Mutations at the interface of a nanobody with shikimate kinase

One helical arginine stood out at the site on the target, Actinoplanes shikimate kinase, because it formed salt bridges with neighboring acidic residues in the starting nanobody's CDR3 loop. All structures and binding effects described here were computed, and none was tested experimentally.

Target sequence: MAPVAVVLGVMGAGKTTIGAAVAEALGVPFADTDAIIEERAGKPIPEIFVDDGEAAFRALEREVVASSLRDFGGVLALGGGAILDDGTRKLLADHTVIYLSVELTDAIKRVGLGAGRPLLAINPRATLKYLLEQRRPLYLEVATHTITTDGREPEEIATEVVALLQSA

Starting nanobody: QVQLQESGGGLVQPGGSLRLSCTASESNIRILAMGWYRQISGKERELVARIKIADGIIDYSDSVKGRFTITRDNTKNTVYLQMNSLKRGDTAVYYCNAVILRDEYDVNIWGQGTQVTVSS

The two are predicted to dock like this:
């Protein structure tokens, strides 16, 4: 079964919170490819980068994304860098892709509210700006729907996404 | 794999000087910060000095301000720690640290450590 929706965006866009809320409203499961990668590797992603390198991480990411797009019948969130892979972008053409758009100011705030550890502790503004500029064209290339998240509560955004998915 | 190559430690008398160097081996990495931490025997590893690459801001621990100077050679991914007016309390293993960007994660890379001993 293929995903009912694929959710993507940079860190701080709310993929997990919003994706889980959409899945709950639709009565389907939620999955996050970064969590699947960590489960398969048996360690957090930063340790994959330290131990095995970026090429190994990207190979595992491509495999997890491809298998999830084929076999996961819920709401699927992708890691922020997953769209850097050409093959992944080609696969996404056959799916409903929700791009959760966020501007730099809100992304910085939301990154500080993450899973209890500081993400991007060094120069978070400069780093997020770099990531957004690099990735936004690729997100726009694959998106079926682009949803602006700035200044909005996750529940409101989830309601909008559900309405979009049900009207198609 | 990113590796940090450290040099410059040793034995010095109180009031003396040493210069540490550290070079990141991989040329195609985005480095966010480089610097030095130290571990004094029986204590946790602590920051000594760090340069943030994007804005050039330098952080020193209070215990080394005015005595230690960190500098960077942008062309070689190298940082230097000039340690002047060394005290017995500066005796420690000094670790080079680099923070690099991998995907959306800042990842800490550590050197093997260099012993600095201040003793008469």

Numbering is sequential along each chain and follows no antibody scheme. Every mutation was made in the nanobody, on the running best design.

The first mutation, Arg102→Ile, replaced a CDR3 arginine that lay against target Phe49 and formed a salt bridge with Glu54. The mutant was predicted to bind worse and could not be placed reliably on the target. Isoleucine may have given up the salt bridge without offering a suitable shape in return.

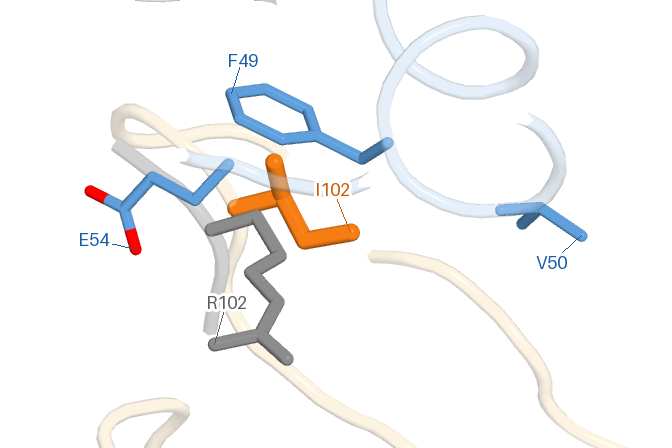
Arg102→Ile is overlaid on the earlier pose, with the old side chain gray, the new one orange, and target Phe49, Val50 and Glu54 blue. Throughout, dashed lines are the polar contacts of just the one model drawn; some don't hold up in repeat predictions, and the text doesn't count them.

Leu101→Ser altered a CDR3 leucine resting on target Thr127 and Tyr130. The computed verdict was an impaired binder. No dependable pose emerged, and a small polar side chain probably could not cover this helix surface.

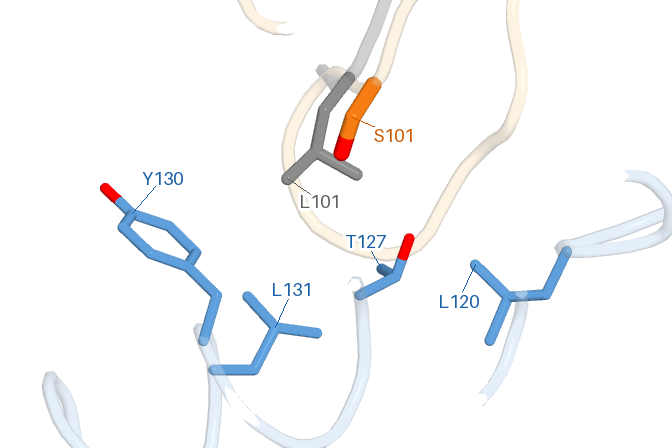
Leu101→Ser is shown with target Leu120, Thr127, Tyr130 and Leu131.

Asp106→Glu lengthened a CDR3 residue that touched target Leu120 and hydrogen-bonded to the Ala121 backbone. Calculations indicated that it favored complex formation, and it was carried forward. Glu106 lay against target Arg117 and Leu119 and bonded to the backbone of Leu119 and Leu120, suggesting that extra reach suited this loop. Nanobody Lys52 also gained contact with target Ile122, and Tyr105 a hydrogen bond to target Asp34.

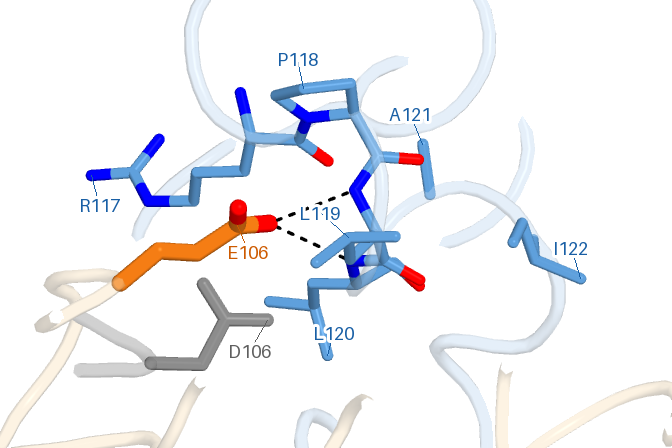
Asp106→Glu is shown with the target stretch from Arg117 to Ile122.

Tyr105→Ser removed a CDR3 ring that hydrogen-bonded to target Asp34 and contacted Ile45, Phe49 and Phe57. The modeled complex was far less tight than that of the running best. Its pose was uncertain, likely because serine kept a hydroxyl but lacked the ring's reach and surface.

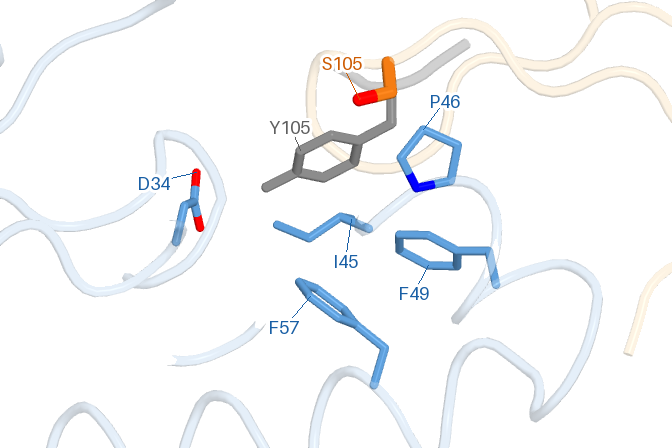
Tyr105→Ser is shown with target Asp34, Ile45, Pro46, Phe49 and Phe57.

Leu101→Lys put a charge where leucine now touched target Leu120 and Thr127. Against the running best, predicted binding was far weaker. No reliable pose was found, plausibly reflecting the cost of burying a charge on a largely nonpolar patch.

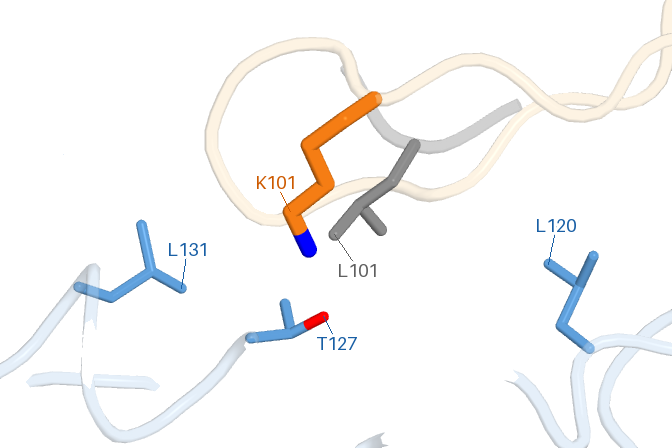
Leu101→Lys is shown with target Leu120, Thr127 and Leu131.

Arg102→Ser shortened the arginine, which by this stage contacted only target Phe49. The mutant was expected to bind about as well and was not retained. Serine still touched Phe49, and nanobody Gln1 gained a hydrogen bond to the target Asp51 backbone. The positive charge appeared dispensable in this background.

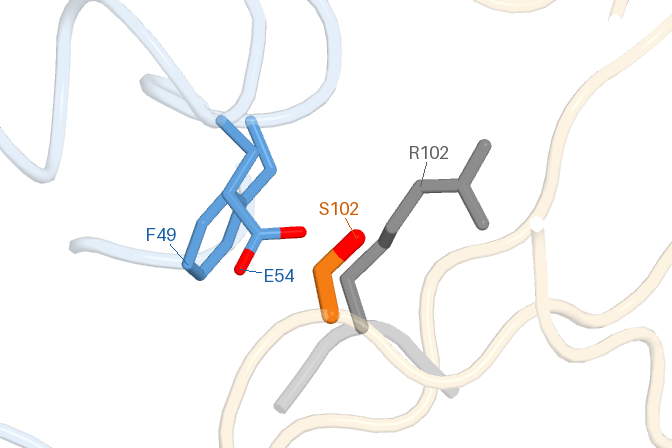
Arg102→Ser is shown with target Phe49 and Glu54.

Ala54→Thr enlarged a CDR2 residue lying against target Ile122. The prediction was an equivalent binder, so alanine stayed. Threonine hydrogen-bonded to target Asn123 and touched Ala126, apparently an even exchange of contacts.

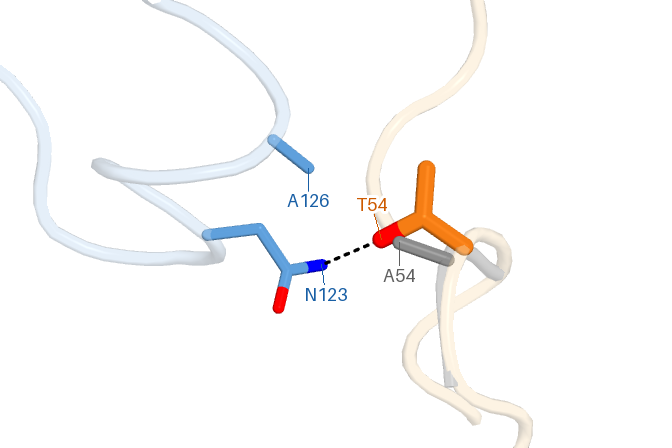
Ala54→Thr is shown with target Asn123 and Ala126, with the old binder overlaid on the new pose.

Asp55→Thr neutralized the adjacent CDR2 residue, which also touched target Ile122. By calculation, it disfavored complex formation. Threonine only grazed target Asn123, and nanobody Asp103 came near the like-charged target Glu61. These changes may have outweighed new contacts from nanobody Leu32 to Asn123 and from Arg102 to target Glu54.

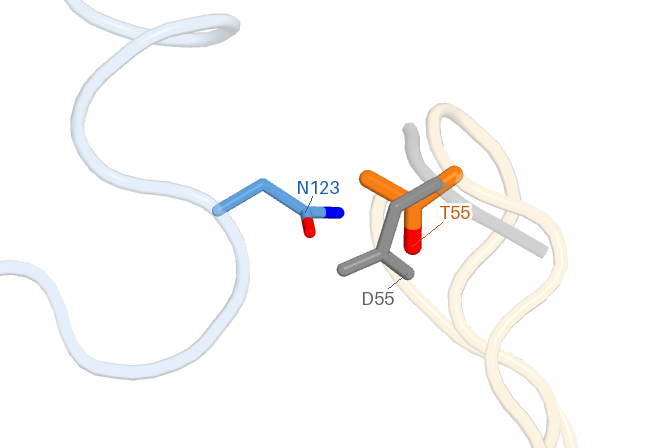
Asp55→Thr is shown with target Asn123, with the old binder overlaid on the new pose.

Arg102→Phe placed an aromatic ring where arginine leaned on target Phe49. The complex was predicted to be tighter, and this mutant became the running best. Phe102 nestled among target Ile45, Phe49, Glu54 and Phe57, where a flat ring probably fitted better than branched isoleucine and filled more space than serine. Nanobody Ile100 and Tyr105 gained contacts with target Phe49 and Pro118, respectively, although Asp103 again approached target Glu61.

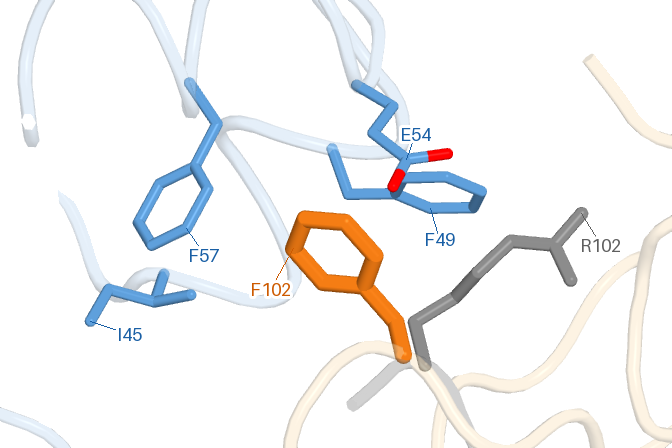
Arg102→Phe is shown with target Ile45, Phe49, Glu54 and Phe57.

Asp55→Ser changed an aspartate that now hydrogen-bonded to target Asn123. Relative to the running best, computed binding was much weaker. Serine, like threonine, scarcely reached Asn123, suggesting that a short hydroxyl side chain could not stand in for the carboxylate.

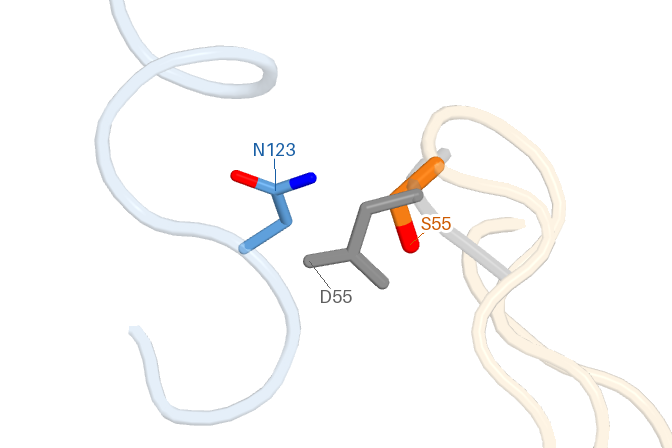
Asp55→Ser is shown with target Asn123.

Glu106→Ile replaced a glutamate that lay along target Leu120, Ala121 and Ile122 and hydrogen-bonded to the backbone of the latter two. This mutant was predicted to bind far worse. It had no well-defined pose, probably because a hydrocarbon side chain cannot accept hydrogen bonds from the loop.

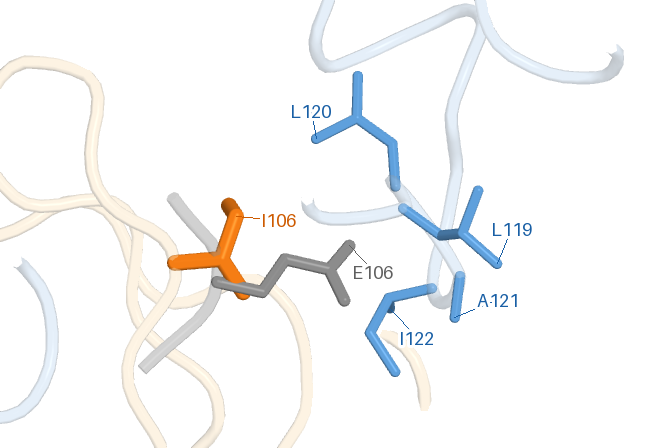
Glu106→Ile is overlaid on the earlier pose beside target Leu119, Leu120, Ala121 and Ile122.

Asn108→Asp added a charge at a CDR3 position that only brushed target Val50. The modeled verdict was an equivalent binder, and the mutation was not kept. Aspartate made the same marginal contact, as might be expected at the edge of the interface.

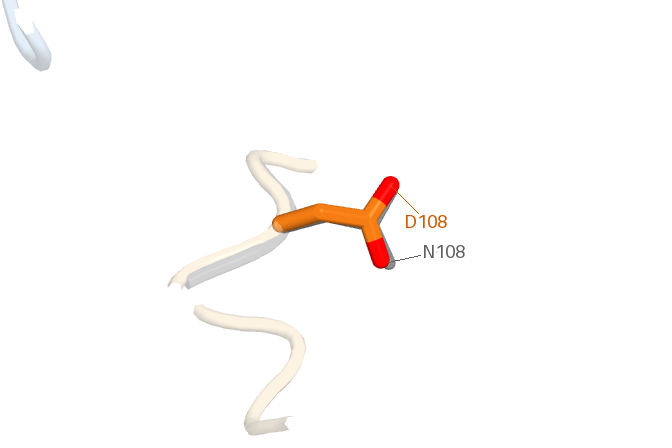
Asn108→Asp is shown with no target residue near enough to draw.

Asp103→Arg reversed a CDR3 charge. The aspartate formed salt bridges with target Arg58 and Arg135 and bonded to the Gly81 backbone, but sat near the acidic Asp34 and Glu61. Calculations indicated that the reversal favored binding, and it was carried forward. Arg103 paired with target Glu61, lay against Phe57, Gly81 and Leu84, and hydrogen-bonded to Arg135 through its own backbone. Nanobody Glu104 gained contact with target Gly80, while Tyr105 lost target Pro118. Added packing and relief of acidic repulsion seemingly outweighed the lost salt bridges and the nearby positive charge of Arg58.

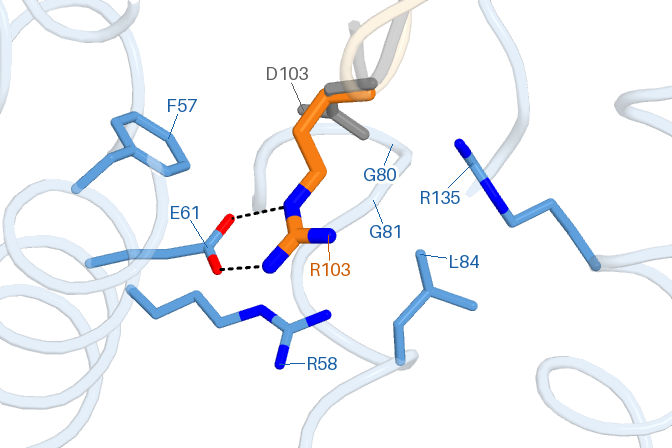
Asp103→Arg is shown with target Phe57, Arg58, Glu61, Gly80, Gly81, Leu84 and Arg135.

Ile100→Lys altered a CDR3 residue resting on target Phe49. The modeled complex was less tight than that of the running best. Lysine kept that contact, but nanobody Ala54 parted from target Asn123. An uncharged side chain may have suited the aromatic surface better.

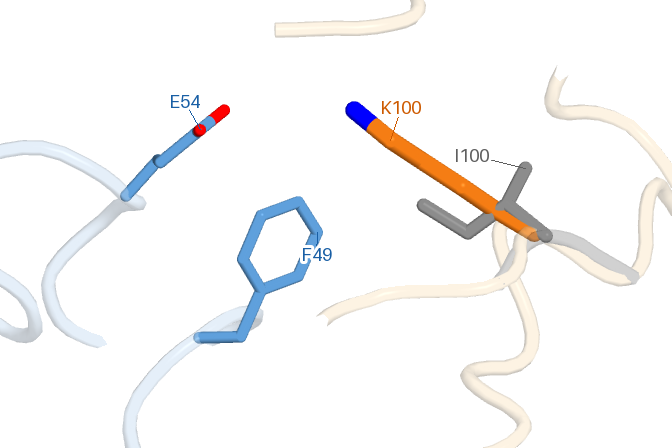
Ile100→Lys is shown with target Phe49 and Glu54.

Tyr105→Leu replaced the tyrosine, which hydrogen-bonded to target Asp34 and now touched Ile45 and Pro46. Compared with the running best, predicted binding was weaker. Leucine kept both nonpolar contacts, so the missing hydrogen bond was a likely cause. Nanobody Arg103 also traded contact with target Leu84 for a salt bridge with Asp34, and Glu104 reached target Leu131.

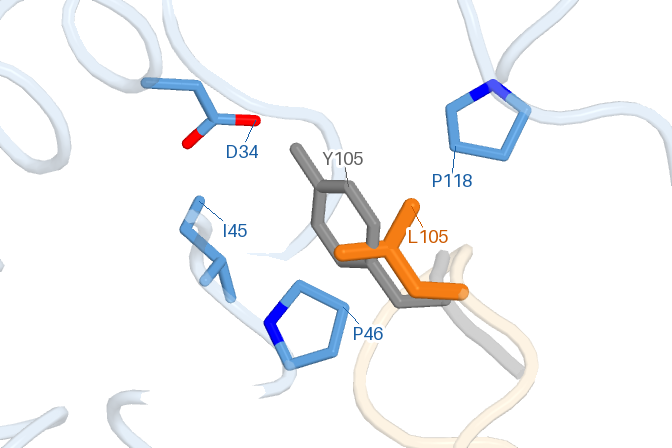
Tyr105→Leu is shown with target Asp34, Ile45, Pro46 and Pro118.

Ile109→Val trimmed a CDR3 residue that skimmed target Phe49 and Val50. The mutant was expected to bind about the same and was not adopted. Valine made no persistent target contact, but there had probably been little to lose.

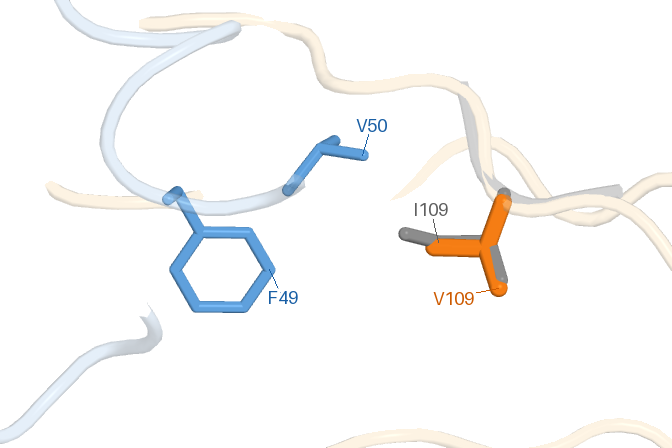
Ile109→Val is shown with target Phe49 and Val50.

Glu106→Gly removed the side chain running along target Leu120, Ala121 and Ile122. The computed verdict was a severely impaired binder. Glycine only grazed target Pro118 and Leu119, and nanobody Gln1, Arg103 and Glu104 lost contacts with target Phe49, Leu84 and Gly80, respectively. Glutamate may therefore have steadied the wider interface.

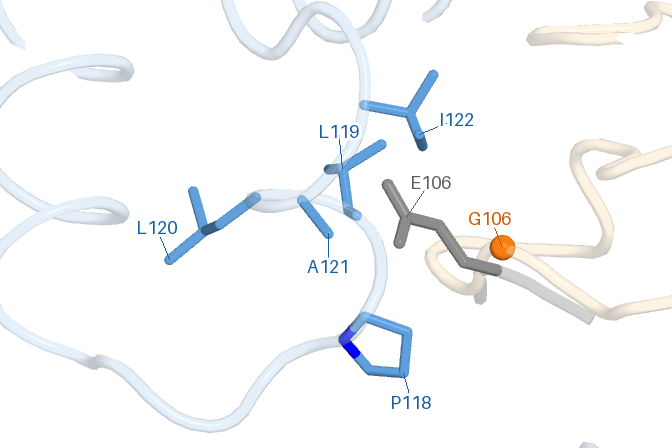
Glu106→Gly is shown with the target stretch from Pro118 to Ile122.

The best design overall was Arg102→Phe/Asp103→Arg/Asp106→Glu. It was predicted to bind far better than the starting nanobody, although confidence in its modeled interface was moderate.

Final nanobody: QVQLQESGGGLVQPGGSLRLSCTASESNIRILAMGWYRQISGKERELVARIKIADGIIDYSDSVKGRFTITRDNTKNTVYLQMNSLKRGDTAVYYCNAVILFREYEVNIWGQGTQVTVSS

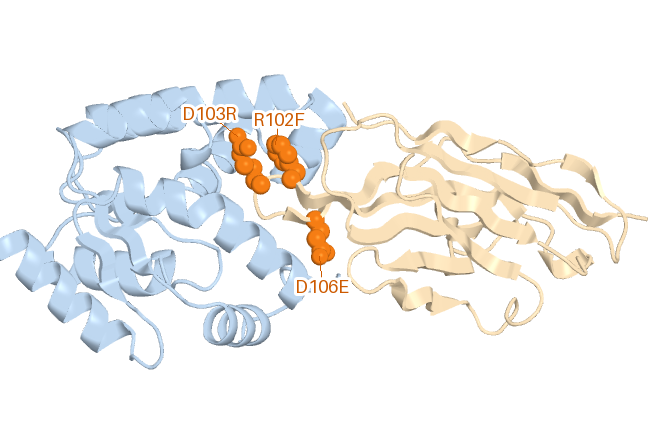
The final complex is shown with the target pale blue, the nanobody pale orange, and the Arg102→Phe/Asp103→Arg/Asp106→Glu side chains as orange spheres.

The predictions favored an interface carried mainly by CDR3. They preferred leucine at nanobody position 101 against the helix bearing target Thr127, and phenylalanine at 102 among target Ile45, Phe49 and Phe57. They also favored arginine at 103 to reach target Glu61, tyrosine at 105 to combine packing with a hydrogen bond to target Asp34, and glutamate at 106 to engage the backbone around target Ala121. Nanobody Ile100 on target Phe49 and CDR2 Asp55 beside target Asn123 lent support. Nanobody Glu104 paired with target Arg135 in both the starting and final models, but was never varied.

The predictions disfavored lysine at 100 or 101, serine at 101 or 105, leucine at 105, isoleucine or glycine at 106, small hydroxyl residues at 55 and, in the starting background, isoleucine at 102. The modest changes tried at 54, 108 and 109 left predicted binding about the same.